User: The target is an SRPBCC family protein: MALASPQHLKSEVALARVAKSIQIDAPREHVFALATDVSRQPDWTTFVKEALITSGDGKSAGTRDRTVFKVGPRSTKAENLWTAYNPGEIFARRSVSGMSQEETMQFAPAGNGTLVEWNVNYRPPLGPLGRFMDVFMMNRVYQNEIEASLERLKAALES

The starting binder is: NDAEELSTIEFFVQLEKRYLRRQNAAGKISDAELKAQVAPTKRDLKAARKAFGVDDDDDDDDDD

Modelled complex:
Amino acid sequence: MALASPQHLKSEVALARVAKSIQIDAPREHVFALATDVSRQPDWTTFVKEALITSGDGKSAGTRDRTVFKVGPRSTKAENLWTAYNPGEIFARRSVSGMSQEETMQFAPAGNGTLVEWNVNYRPPLGPLGRFMDVFMMNRVYQNEIEASLERLKAALES
Amino acid sequence: NDAEELSTIEFFVQLEKRYLRRQNAAGKISDAELKAQVAPTKRDLKAARKAFGVDDDDDDDDDD
Repeated sequence: MALASPQHLKSEVALARVAKSIQIDAPREHVFALATDVSRQPDWTTFVKEALITSGDGKSAGTRDRTVFKVGPRSTKAENLWTAYNPGEIFARRSVSGMSQEETMQFAPAGNGTLVEWNVNYRPPLGPLGRFMDVFMMNRVYQNEIEASLERLKAALES
Repeated sequence: NDAEELSTIEFFVQLEKRYLRRQNAAGKISDAELKAQVAPTKRDLKAARKAFGVDDDDDDDDDD
């Protein structure tokens, strides 16, 4: 007989994570410029309908954007604060509205090209509606979308 | 807030449906498996909307 169930763990919402990488045969500066131009996100991601700068210059930490995600008839919005912007090296932002999320894209040399690492930490919706979410499936689906988007980014830059 | 949470859930349900349909098209799951996995997702979303007092069922069904 087990002494105690692990189910009595603290009720803190666990962060979920997606981490994907891709090697792109293009200079870091070109890869960074496309990946971080939010107006171009609909061109290469599989799930962004629209994104635009709402405050700041779009080239520095402290910039804010608004991003609309859409698949089929349903959409959701996020507003983000940019927390790092070092051209050719790192882009990071966190949500200030919408689903709780922090993301970092890192760019490193890989031969004559670029290794891109996209890390997303997020909190699944765990309020009253959260009991209806399969958070394991949500994570698997999100991993699939990030990976597919990176493949499209690669295709756009190598064409 | 609750409206943001609902829209997030609705969006991810649509992503899940798209994912499952692509798995089916790739031959990784059968038609029966696809239906079995999609039906609970639709039912759960409908229940979530009802529990929250957003009582507009039958949102749409054209994500095939």

All structures and binding effects here are model predictions, not experimental findings.

Suppose someone swaps F12M and L15P into the binder. Is that a predicted upgrade?

Advisor: No, a large downgrade. Binder F12 originally nestles against target M99, M138 and Y142, and binder L15 against target V71, V141 and E145. The variant cannot be placed reliably. Proline probably disrupts the binder's first helix, though neither edit is tested alone.

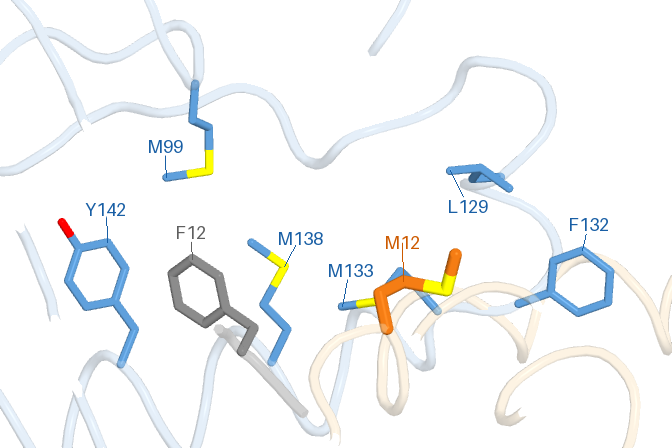
F12M overlaid on the earlier pose near target M99, M138 and Y142, with the old side chain gray, the new orange and target residues blue. Each close-up shows one of several predicted models, with close polar atoms joined by dashes; some don't hold up in repeat predictions, and the text doesn't count them.

User: Judge the L6I, R18H, D44V, A47F variant: does predicted binding drop?

Advisor: Yes, sharply, and no dependable pose emerges. Binder R18 forms a salt bridge with target E145 and hydrogen-bonds to the target's T46 backbone. Shorter, mostly neutral histidine plausibly does neither, but the other edits may share the blame.

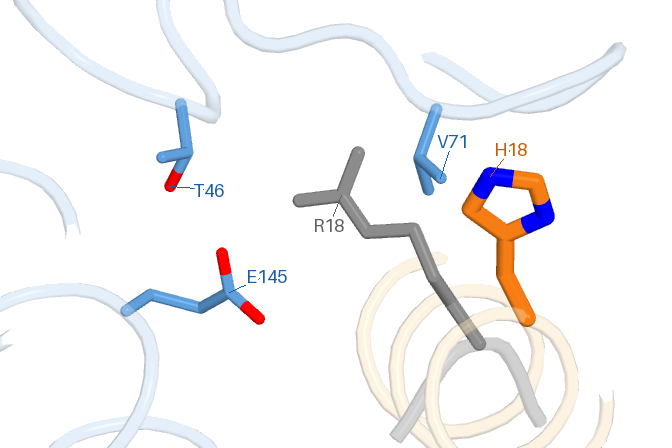
R18H beside target T46, V71 and E145.

User: Should S7H with F12Y be considered a downgrade from the working design?

Advisor: No, essentially a lateral move in the predictions. Binder H7 touches target T76 without serine's hydrogen bond, while binder Y12 still meets target M99 and M138, suggesting room for another aromatic ring. Neither edit is kept.

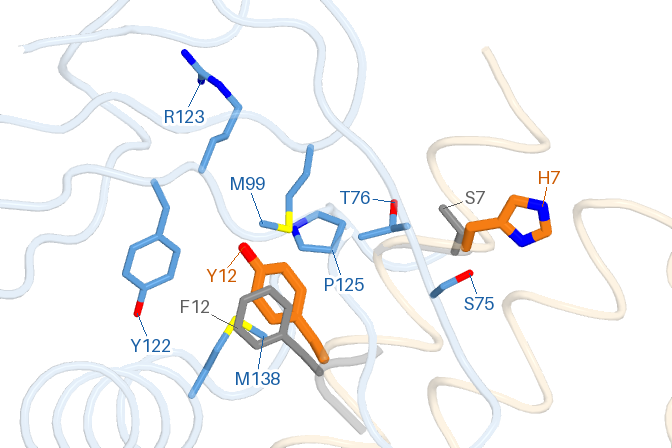
F12Y and S7H with target T76, M99, P125 and M138.

User: Is D2H with E16Y an upgrade?

Advisor: No, a predicted sidegrade. Binder Y16 adds target M133 to the existing M137 contact, with no evident benefit. Position 2 makes little contact in either form.

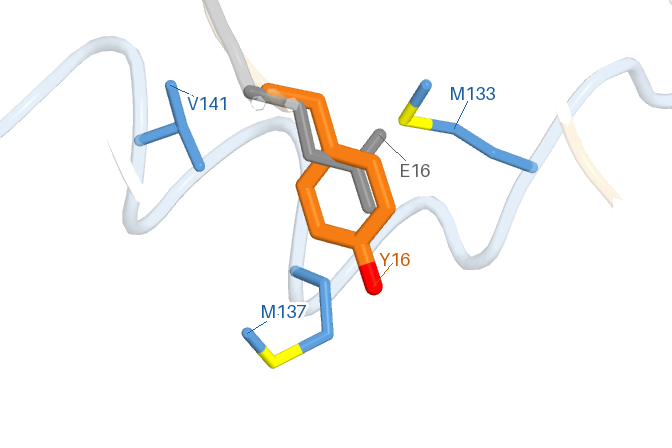
E16Y near target M133, M137 and V141.

User: For binding, is E10Q with L15H an upgrade or a downgrade?

Advisor: A predicted downgrade. The binder shifts, and its position 10 lets go of target R74. Binder H15 hydrogen-bonds to target N144 but leaves V71, so a polar ring may suit this greasy patch less than leucine does.

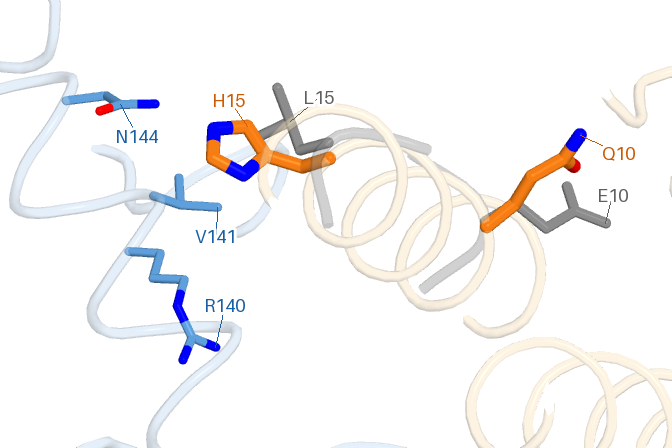
L15H and E10Q with target R140, V141 and N144, the old binder overlaid on the new pose.

User: Is the interaction likely to be reinforced by I9A and A48S?

Advisor: No, it is predicted to stay as is. Binder A9 keeps target P125 but loses L129 and M133, and binder S48 comes away from target F132. Those hydrophobic contacts appear dispensable.

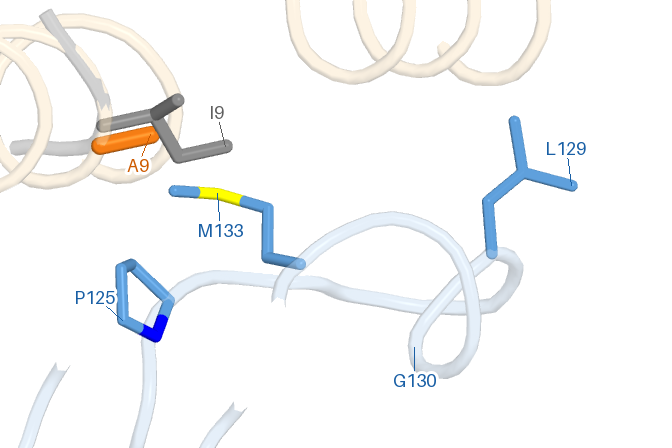
I9A near target P125, L129 and M133.

User: Suppose the next step brings D2P, L15Y, D44N and A51G. Would that be an upgrade?

Advisor: No, a large predicted downgrade. The binder sits differently, with its Y15 hydrogen-bonding to target N144 and its N44 to the target's F132 backbone. Position 15 again loses target V71 and E145, hinting that leucine's fit matters, although it is never replaced alone.

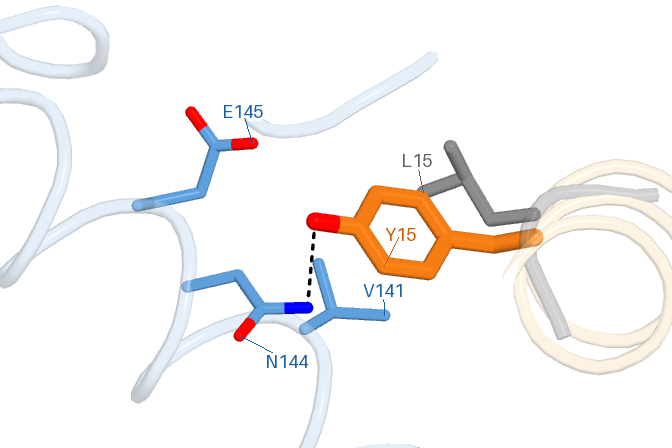
L15Y near target V141, N144 and E145, the old binder overlaid on the new pose.

User: Judge E4Q with Q14A: does binding drop?

Advisor: No, predicted binding climbs, and this becomes the working design. Binder E4 hydrogen-bonds to the target's G98 backbone, whereas glutamine, both donor and acceptor, bonds to target T76 and the K77 backbone. Binder A14 gives up target P73 but keeps V71 and R74, and alanine may steady the helix. Either edit could be responsible.

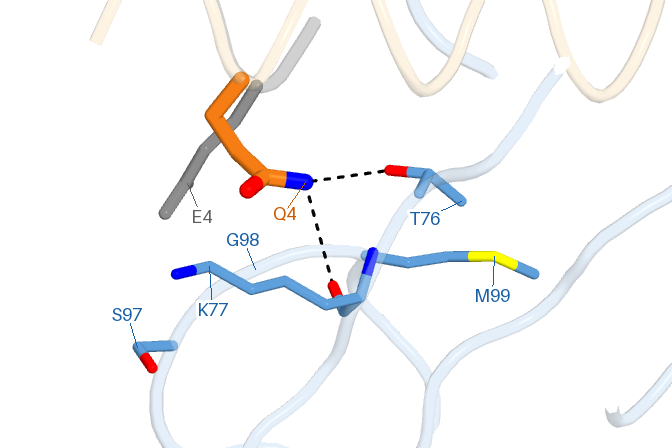
E4Q beside target T76, K77 and G98.

User: Should Q4E, T8V, F12H and E16T together count as a downgrade?

Advisor: No, a predicted upgrade, and all four carry forward. The binder's restored E4 now forms a salt bridge with target K77. Binder V8 loses threonine's hydrogen bond to target T76 but stays against M99. Binder H12 occupies phenylalanine's pocket and adds a hydrogen bond to target Y142. Binder T16 retains target M137 and V141 while removing a charge beside those nonpolar residues. No single edit can take the credit.

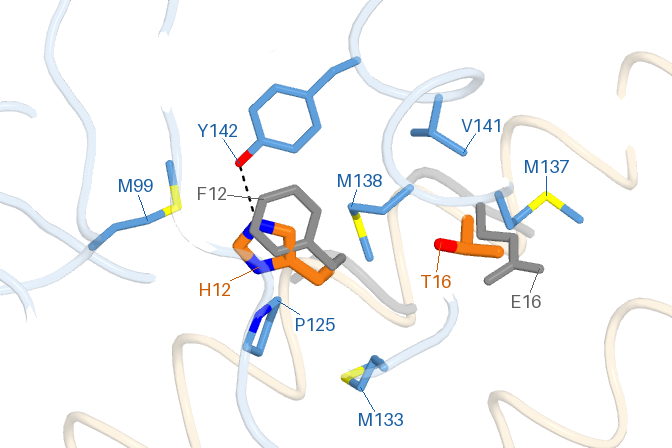
F12H and E16T among target M99, M137, M138, V141 and Y142.

User: Is T41V with D57Q an upgrade?

Advisor: No, more of a sidegrade, as modelled. Binder T41 only grazes target M133, and neither replacement makes lasting contact.

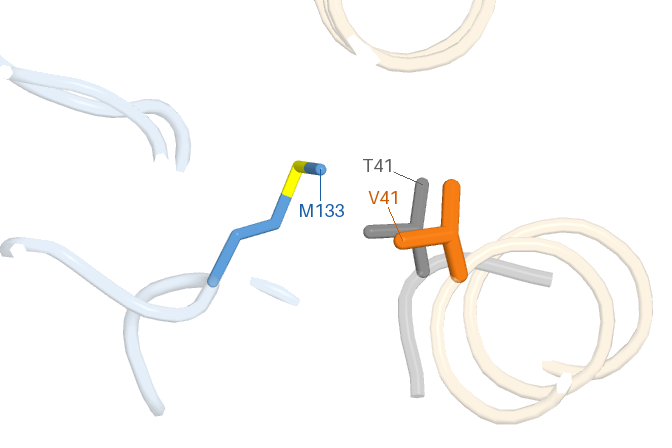
T41V near target M133.

User: Is Y19A with D44R an upgrade or a downgrade?

Advisor: A predicted downgrade. Binder Y19 covers target M137, V141 and N144, while alanine reaches only V141. Binder R44 gains a salt bridge with target D134, but the binder's L20 and A47 lose their contacts. The lost packing may outweigh the new charge pair.

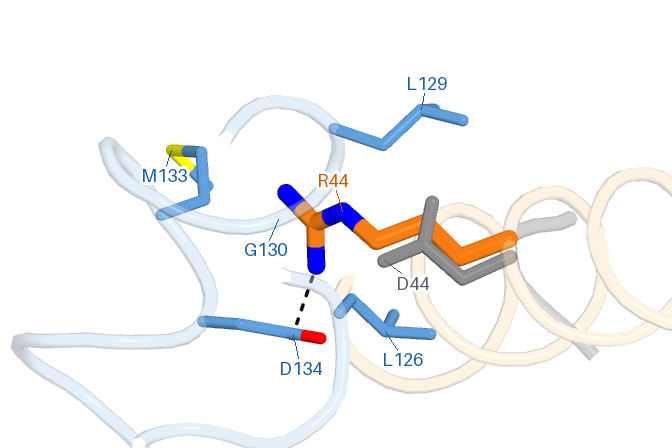
D44R near target L126, G130, M133 and D134.

User: Are N1D, H12W, V13G and D63E likely to reinforce the interaction?

Advisor: No, the prediction leaves it about as is. Binder W12 loses the hydrogen bond to target Y142 but reaches Y122, so extra packing may compensate. The other edited positions have little or no target contact.

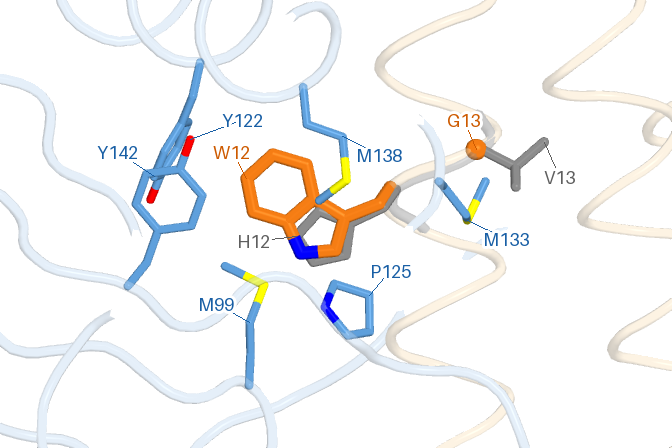
H12W and V13G with target M99, Y122, M133 and Y142.

User: Suppose someone swaps in I9K, Y19R, L20I and A51T. Would binding improve?

Advisor: No, it is predicted to fall steeply. The working design's Y19 and L20 both rest on target M137, and the variant has no trustworthy placement. New positive charges near nonpolar target surface could be the cause, but no contacts are available to confirm that.

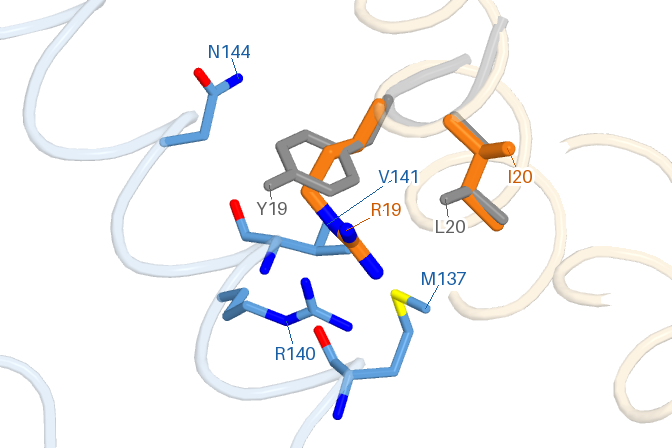
Y19R and L20I overlaid on the earlier pose near target M137, R140, V141 and N144.

User: Judge E4S, D44T, A51Q and D62E: does binding drop?

Advisor: No, predicted binding holds steady. Binder S4 loses the salt bridge to target K77, while binder Q51 settles against target P128. The bridge seems either dispensable or offset.

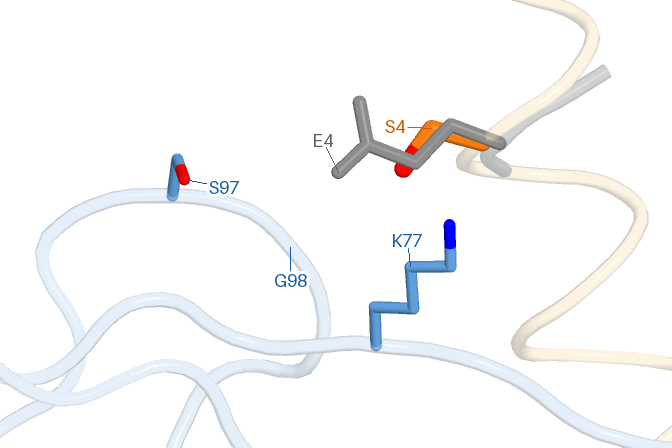
E4S near target K77, S97 and G98.

User: Should E4S, F11I, L20R and D62S be considered a downgrade from the working design?

Advisor: Yes, a predicted downgrade. Binder F11 spans target F69, K70, V71, T76 and M99; isoleucine stays on the strands but loses F69 and M99. Binder R20 still touches target M137. Since E4S is tolerated in the previous step, the missing ring is a plausible cause, though arginine may contribute.

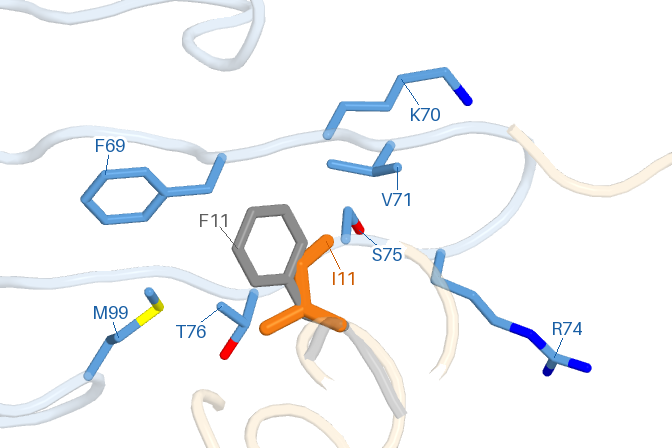
F11I among target F69, V71, T76 and M99.

User: Is L20F with T41V an upgrade?

Advisor: No, a computed sidegrade. Binder F20 leans on target M137 as leucine does, finding no new partner, and binder V41 only brushes that methionine.

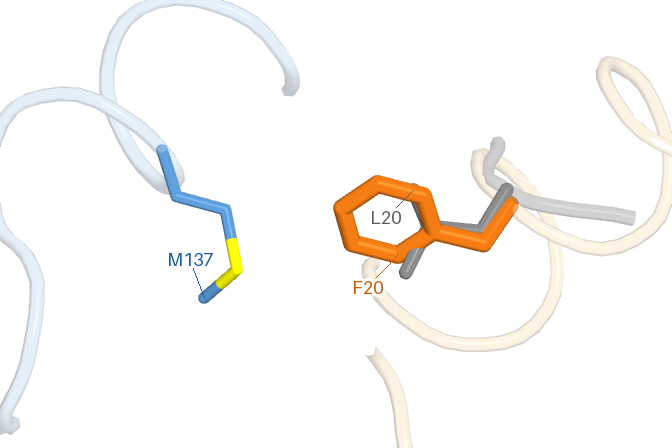
L20F beside target M137.

User: Which design is best overall, and what does this target want?

Advisor: The best carries T8V, F12H, Q14A and E16T, and is predicted to bind far better than the start: NDAEELSVIEFHVALTKRYLRRQNAAGKISDAELKAQVAPTKRDLKAARKAFGVDDDDDDDDDD

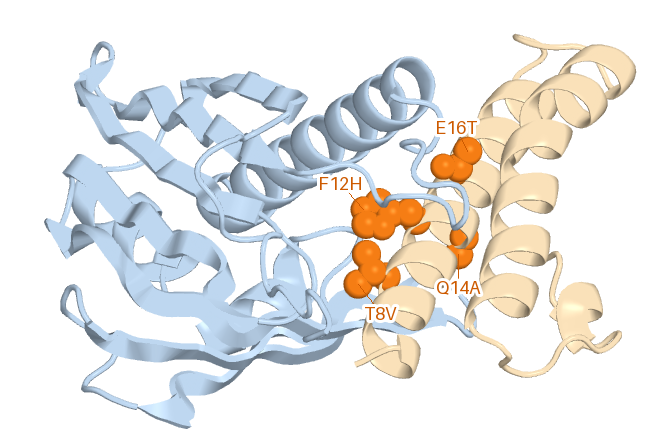
The final complex, with the target pale blue, the binder pale orange and side chains changed from the start as orange spheres.

The predictions favor an interface carried by the binder's first helix, though these preferences are inferred from grouped edits. They favor aromatic F11 against target F69 and M99, aliphatic L15 between target V71 and V141, long, positive R18 beside target E145, and broad Y19 over target M137 and V141.

Binder position 12 accepts several rings, with histidine offering a hydrogen bond to target Y142 and tryptophan faring similarly. Small, uncharged side chains suit binder positions 8, 14 and 16, while position 4 is flexible and tail edits show no benefit.

The predictions argue against proline within that helix, polar rings at 15, removing the rings at 11 or 19, and trading central nonpolar packing for an outlying hydrogen bond or salt bridge.